Fitting a nanobody to an NTF2 fold protein

The surface this nanobody covers brings together a helical stretch, a short strand and the loops at either end of that strand, with greasy side chains lying among polar and charged ones. It belongs to an NTF2 fold domain-containing protein from Flavobacteriia. Every structure and binding effect described here comes from computation, and none from experiment.

The target sequence: MESPLIPKKENAIDYAENILFELYGKEKIQYEKPYQIHLICDYWIMTGTLPKGMKGGTFELVFDSWNGKILILKHGK

The starting nanobody, a VHH of 120 residues: QVQLQESGGGLVQAGGSLRLSCAASGSTSDIAKMGWYRQAPGKQRELLASITLDDITNYADSVKDRFTISRDNAKNTVYLQINSLKPEDTAVYYCNSIVIYGYGSREDYWGQGTQVTVSS

Structure prediction before any mutation:
């Protein structure tokens, strides 16, 4: 029996952070904690938090739990 | 699968400015980030600035007061405005693009470089 490549929340956070840190910088992404992360219909959906008084936006990352395929990857300004 | 072509380099006097351009072609829809690096003879290649397809920019501390990265609305060309040039800015300037594959792996593509020479 096969299992998902990314079965648990901590696996999903590690996978997402590796991608997000490379693209946007580790410090920027860590400043956008806490993350919201949910597994819905075999997809991980992860967003950040923009602190009060900060301009711009935060990230959205959606990926398949079974194979890691990225469906959405963006960061607001 | 991505080809990058830099332009806009040349000889300029100290205190001057140049605008470097990098045109991307090929499989450009997968590009997640583009950046500018430079390498002087005998030194390591250093990151100067980067810009994501979402227009998130980052700069090396050494240049953030003088250099500005941007891209045009077509999204296939990035620019580096380099102001208040000093002789120590003399280097080959390289464009880079990063493709993130749908499974989280990455690949870097590089241009051939454009020479910037700053005379005193």
């Amino acid at each position: 029996m096969e299992s998902p490549l990314i079965p648990k929340k901590e696996n999903a956070i590690d996978y997402a952070e590796n991608i997000l840190f490379e693209l946007y910088g580790k410090e920027k992404i860590q400043y956008e904690k806490p993350y919201q992360i949910h597994l819905i219909c075999d997809y991980w959906i992860m967003t950040g938090t923009l602190p009060k008084g900060m301009k711009g936006g935060t990230f959205e990352l959606v990926f398949d739990s079974w194979n890691g395929k990225i469906l959405i990857l963006k960061h607001g300004k | 699968q991505v080809q990058l072509q830099e332009s806009g380099g040349g000889l300029v006097q100290a205190g001057g400015s140049l605008r470097l351009s990098c045109a991307a072609s090929g499989s450009t829809s997968d590009i997640a980030k583009m950046g500018w690096y430079r390498q002087a003879p005998g030194k390591q290649r250093e990151l100067l600035a980067s810009i994501t397809l979402d227009d998130i920019t980052n700069y090396a501390d050494s240049v953030k007061d003088r250099f500005t990265i941007s891209r045009d609305n077509a999204k296939n060309t990035v620019y580096l405005q380099i102001n208040s040039l000093k002789p120590e800015d003399t280097a080959v300037y390289y464009c880079n693009s990063i493709v993130i594959y749908g499974y989280g792996s990455r690949e870097d593509y590089w241009g051939q470089g454009t020479q910037v020479t700053v005379s005193s």

Residues are numbered sequentially along each chain, with no antibody numbering scheme. Each round makes one or more substitutions in the working design, meaning the best binder so far, and is judged against it.

Round 1. G104K, in the binder's CDR3, is predicted to be deleterious. Gly104 hydrogen bonds through its backbone to the target's Tyr15, and with lysine there the binder has no dependable modelled placement. Glycine takes up little room and allows backbone angles that other residues resist, so a long, charged side chain may crowd the site or reshape the loop. The starting design stays.

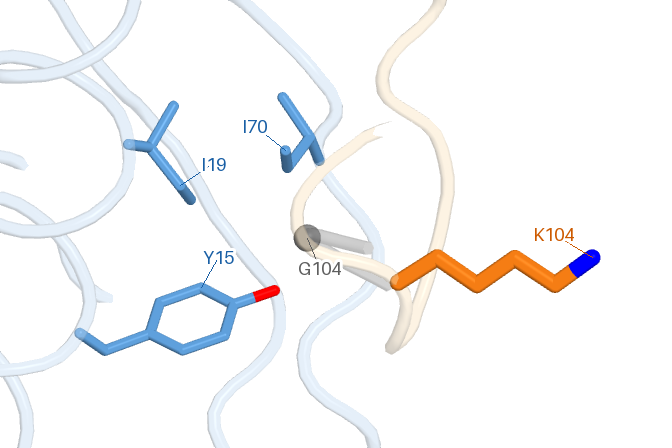
G104K laid onto the earlier design's pose near the target's Tyr15, Ile19 and Ile70, with the old side chain gray, the new one orange and target residues blue. These views use one predicted model apiece and draw its polar contacts as dashes; the discussion ignores those that don't recur across predictions.

Round 2. The prediction for D54G, in CDR2, is deleterious. The binder's Asp54 hydrogen bonds to the target's Tyr24 and to the backbone of His75, while resting against Lys74 and His75. Glycine has no side chain to bridge helix and strand in this way, which may explain why the modelled complex becomes uncertain. Asp54 is kept.

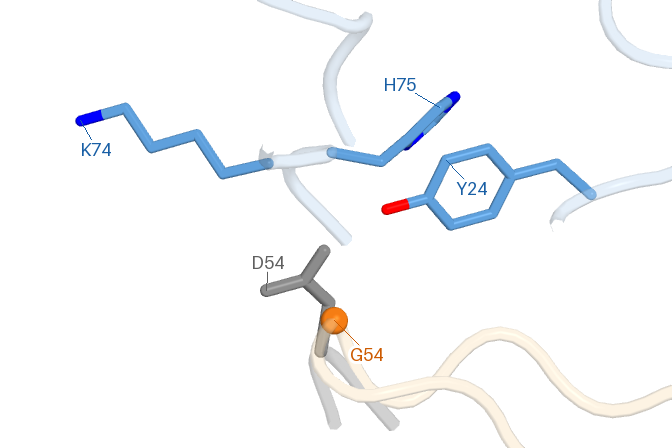
D54G laid onto the earlier design's pose, beside the target's Tyr24, Lys74 and His75.

Round 3. K33R in CDR1 and D54I in CDR2 are together predicted to be deleterious. The binder's Lys33 lies against the target's Leu23 and hydrogen bonds to the backbone of Glu22 and Leu23. Arginine keeps the charge but has a broader tip, while isoleucine offers none of Asp54's side-chain hydrogen bonding. No reliable binding arrangement emerges, the effects cannot be separated, and both substitutions are dropped.

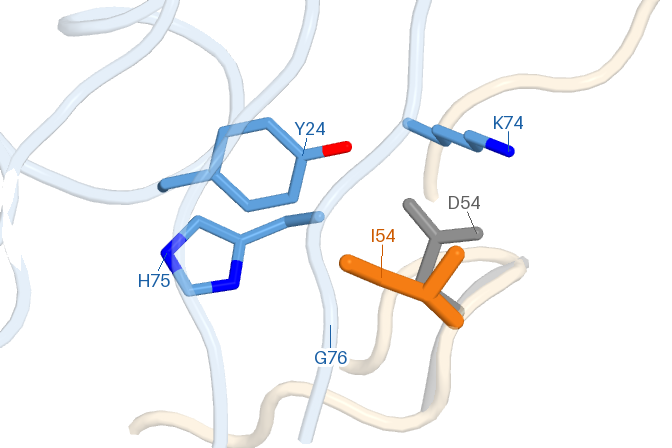
D54I laid onto the earlier design's pose, with the target's Tyr24, Lys74, His75 and Gly76.

Round 4. Pairing D54N in CDR2 with Y103E in CDR3 is also predicted to be deleterious. Asparagine keeps aspartate's shape but loses its charge. Glutamate replaces the ring of the binder's Tyr103, a residue that leans on the target's Asn67 and Lys69 and makes a backbone hydrogen bond to Tyr15. The variant's position on the target is unresolved, and either change could be responsible. Neither is kept.

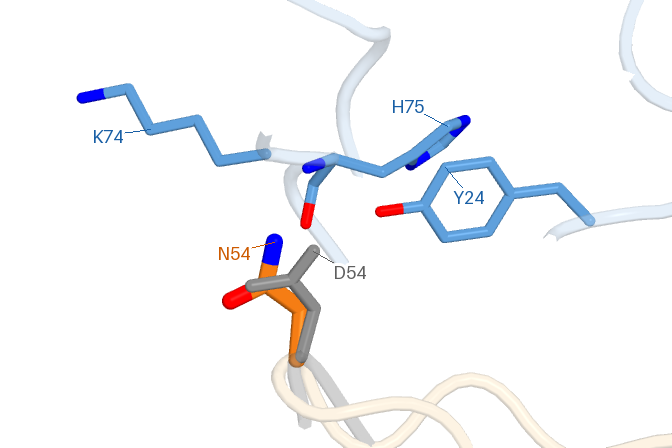
D54N laid onto the earlier design's pose, near the target's Tyr24, Lys74 and His75.

Round 5. G104V, back in CDR3, has a deleterious predicted effect. The backbone bond from the binder's Gly104 to the target's Tyr15 again gives way to an uncertain complex. Valine is uncharged and shorter than lysine, so the difficulty probably lies in adding a side chain here, whatever its charge. Glycine stays.

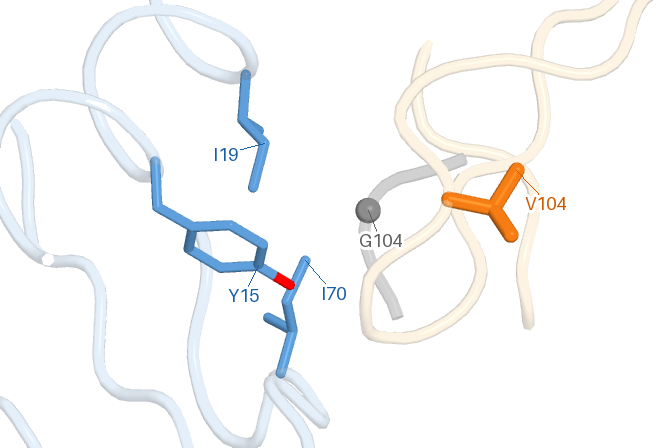
G104V with the target's Tyr15, Ile19 and Ile70.

Round 6. On its own, Y103Q in CDR3 is predicted to be deleterious. Glutamine can hydrogen bond, but it lacks the broad, flat face that the binder's Tyr103 presents to the target's Asn67 and Lys69. With no trustworthy model of the new contacts, the importance of the ring is an inference, though one that also fits round 4. Tyrosine is retained.

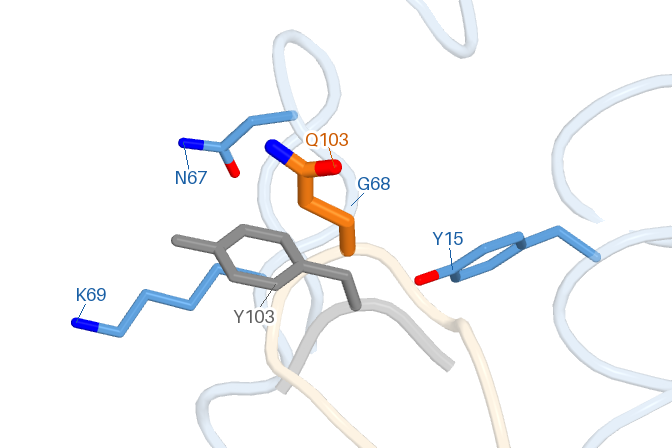
Y103Q near the target's Tyr15, Asn67, Gly68 and Lys69.

Round 7. Two CDR3 substitutions, G104S and R106S, are jointly predicted to be deleterious. The binder's Arg106 lies along the target's Glu22 and forms a salt bridge with it, which short, neutral serine cannot do. The other serine adds a side chain at the glycine that bonds to the target's Tyr15. The binder no longer settles convincingly, for either reason or both, and the pair is discarded.

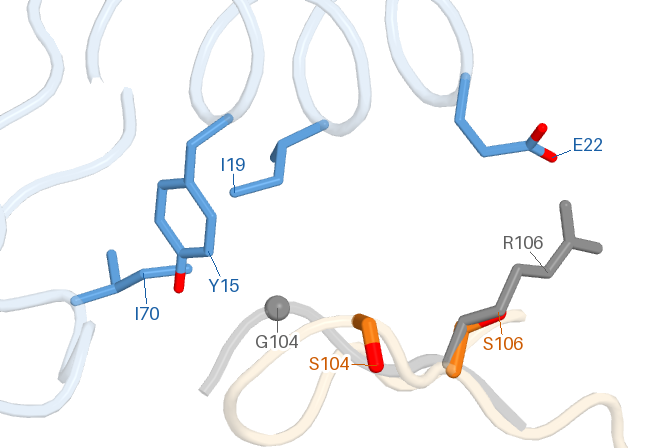
G104S and R106S laid onto the earlier design's pose, with the target's Tyr15, Ile19, Glu22 and Ile70.

Round 8. I98V, at the base of CDR3, is predicted to be neutral. Neither the binder's isoleucine nor the smaller valine holds a steady contact with the target, so trimming this side chain probably has little to remove. Nearby, the binder's Ile100 loses its contact with the target's Leu23, at no clear overall cost. The starting design remains the working design.

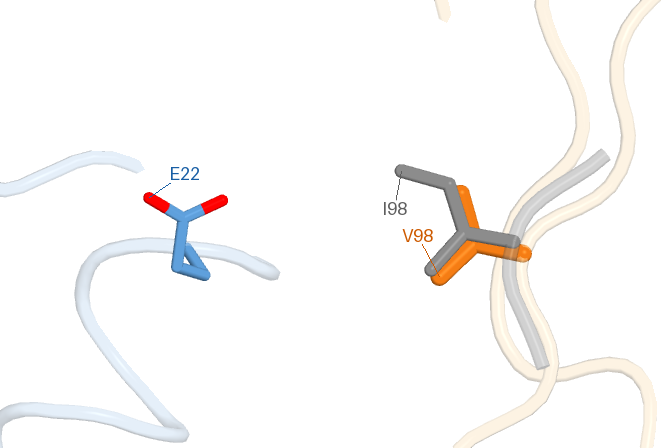
I98V and the target's Glu22.

Round 9. The CDR2 combination of T52M and N58L is predicted to be deleterious. The binder's Thr52 sits against the target's Tyr24, which Asn58 only grazes. Both replacements trade a small polar group for a greasy one, and methionine may be too long for the space. The modelled placement is too doubtful to show which matters, and neither is carried forward.

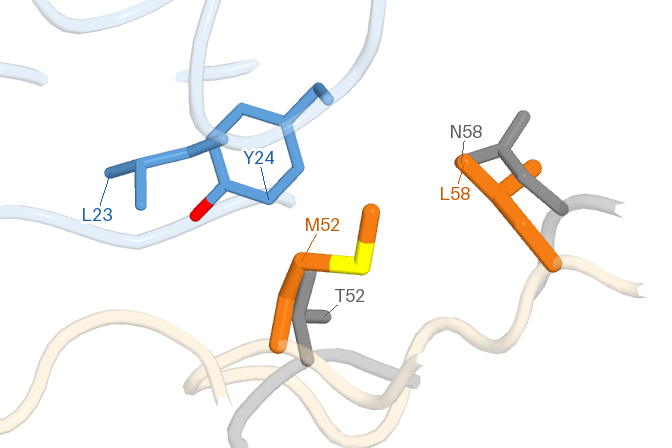
T52M and N58L beside the target's Leu23 and Tyr24.

Round 10. I98L, in CDR3, is predicted to be beneficial. Leucine reaches the target's Glu22, where isoleucine had no steady contact. It branches one carbon farther from the backbone than isoleucine or valine, which plausibly puts its bulk within reach of the helix. The binder's Thr52 also gains contact with the target's Leu23, and its Arg106 gains hydrogen bonds to Asn18. Some hydrogen bonds are lost, from the binder's Lys33 to the target's Leu23 backbone and from its Gly104 to Tyr15. Leu98 joins the working design.

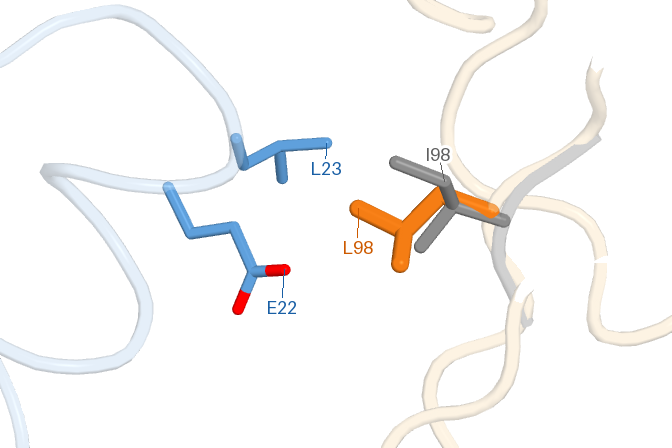
I98L with the target's Glu22 and Leu23.

Round 11. For G102T, in CDR3, the predicted effect is beneficial. Threonine keeps the glycine's backbone-to-backbone hydrogen bond with the target's Ile70. The gains appear elsewhere: the binder's Asp55 forms a salt bridge with the target's Lys77, and its Ile100 meets Leu73. A branched residue may steady the loop in a useful shape, although the local contacts alone do not explain the result. Thr102 is carried forward.

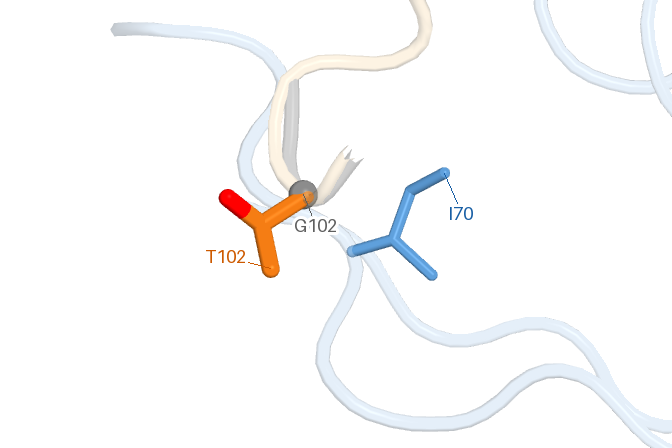
G102T next to the target's Ile70.

Round 12. A32Y in CDR1 and D108H in CDR3 are together predicted to be strongly beneficial. The binder's Ala32 only brushes the target's Leu23, whereas tyrosine lays its ring against both Leu23 and Leu73. The binder's Asp108 holds a negative charge near the target's Glu22, and histidine replaces that likely repulsion with a hydrogen bond. Elsewhere, the binder's Asp54 gains contact with the target's His75, and its Arg106 gives up a hydrogen bond to Asn18. Both substitutions make chemical sense, but their shares of the gain are unknown. Both enter the working design.

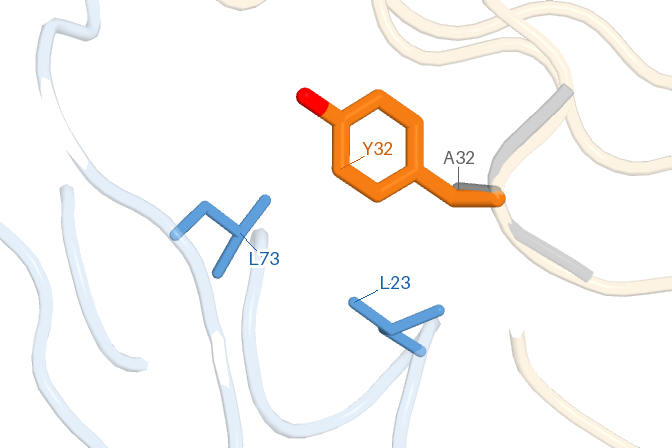
A32Y with the target's Leu23 and Leu73.

Round 13. L98Y, in CDR3, is predicted to be deleterious. Tyrosine touches the target's Glu22 and Leu23, just as leucine does by now. The binder's Lys33 gains a salt bridge to the target's Glu22, and its Tyr32 reaches Ile70. However, Lys33 loses its hydrogen bond to the target's Leu23 backbone, recovered since round 10, while the binder's Asp54 and Asp55 lose close contact with the target's His75 and Lys77. The larger ring may nudge the binder and loosen CDR2. Leucine stays.

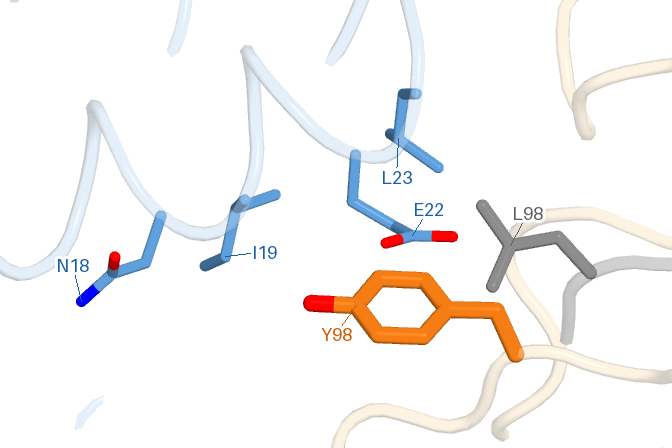
L98Y among the target's Asn18, Ile19, Glu22 and Leu23.

Round 14. G104I, in CDR3, is predicted to be strongly deleterious. The binder's Gly104 now skims the target's Tyr15, Ile19, Gly68 and Ile70, but isoleucine makes no steady contact at all. The loop rearranges: the backbone bond to the target's Ile70 passes from the binder's Thr102 to Tyr101, its Thr102 meets Gly68 and its Tyr103 meets Tyr15. Meanwhile, the binder's Leu98 and Ile100 lose the target's Leu23 and Leu73, respectively. As with the other replacements here, the likely explanation is that the loop needs glycine's small size or flexibility. Glycine is kept.

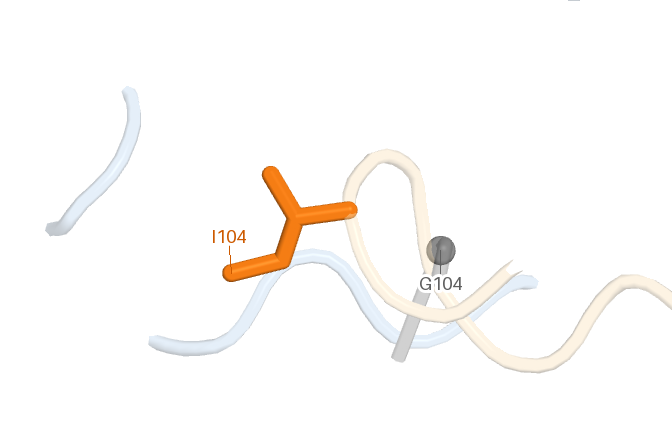
G104I with the old binder laid onto the new pose, and no target residue close enough to be drawn.

Round 15. A strongly deleterious effect is predicted for Y103A in CDR3. The binder's Tyr103 rests on the target's Asn67 and Lys69, while alanine makes only a backbone-to-backbone hydrogen bond with Asn67. New contacts appear, including the binder's Tyr32 with the target's Ile70 and its Asp54 with Tyr24. But the binder's Lys33 and Thr52 lose interactions with the target's Leu23, and its Asp54 slips from His75. Together with rounds 4 and 6, this suggests that the ring helps seat the whole binder. Tyr103 remains.

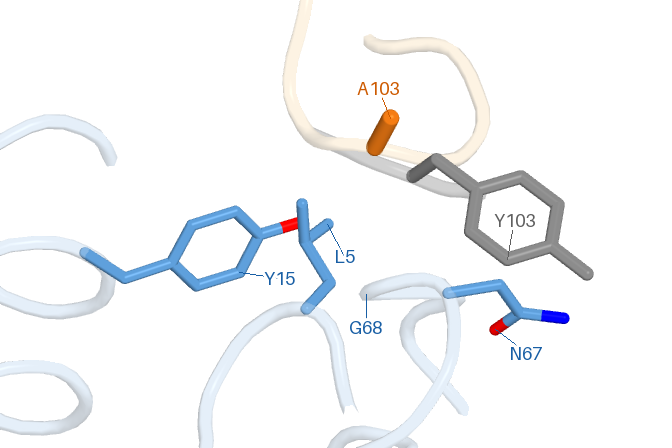
Y103A with the old binder laid onto the new pose, near the target's Leu5, Tyr15, Asn67 and Gly68.

Round 16. N58L alone, in CDR2, is predicted to be strongly deleterious. In the working design, the binder's Asn58 hydrogen bonds to the backbone of the target's Tyr24. Leucine has a similar size but no polar tip, and only glances off that residue. Among other shifts, the binder's Tyr103 reaches the target's Leu5, while its Lys33 loses the bond to Leu23 and its Asp54 and Asp55 lose close contact with His75 and Lys77. The amide appears to help hold CDR2 in place. This fits round 9, although that design differed and also carried T52M. Asn58 stays.

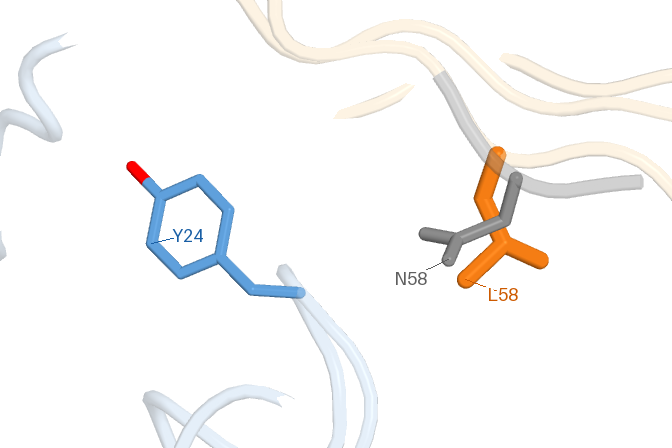
N58L beside the target's Tyr24.

The best design overall is the one from round 12, carrying A32Y, I98L, G102T and D108H. It is predicted to be a large improvement on the start, with a confidently modelled interface.

Its sequence: QVQLQESGGGLVQAGGSLRLSCAASGSTSDIYKMGWYRQAPGKQRELLASITLDDITNYADSVKDRFTISRDNAKNTVYLQINSLKPEDTAVYYCNSLVIYTYGSREHYWGQGTQVTVSS

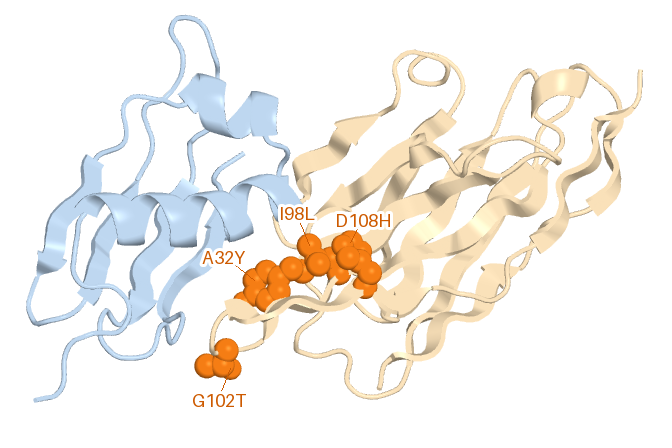
The whole final complex, with the target pale blue, the binder pale orange and the side chains that differ from the start shown as orange spheres.

What does this target want from a binder? The predictions favor hydrophobic cover for the target's Leu23 and Leu73, supplied by the binder's Tyr32 and Ile100, with a medium-sized leucine at 98 reaching the target's Glu22 and Leu23. Around Glu22 they favor positive or hydrogen-bonding partners: the binder's Lys33 for its backbone, and Arg106 and His108 for its acidic group.

In CDR2, the modelled interface rests on the binder's Asp54 linking the target's Tyr24 and His75, its Asn58 bonding to the Tyr24 backbone, and its Asp55 pairing with Lys77, with the binder's Thr52 and Ile56 also lining Tyr24. In CDR3, the predictions favor threonine at 102 with its backbone bonded to the target's Ile70, tyrosine at 103 against the target's Asn67 and Lys69, and glycine at 104. They argue against adding a side chain at binder position 104, removing the ring at 103, putting a ring at 98, stripping the polar groups from 54 or 58, and probably placing a negative charge beside the target's Glu22.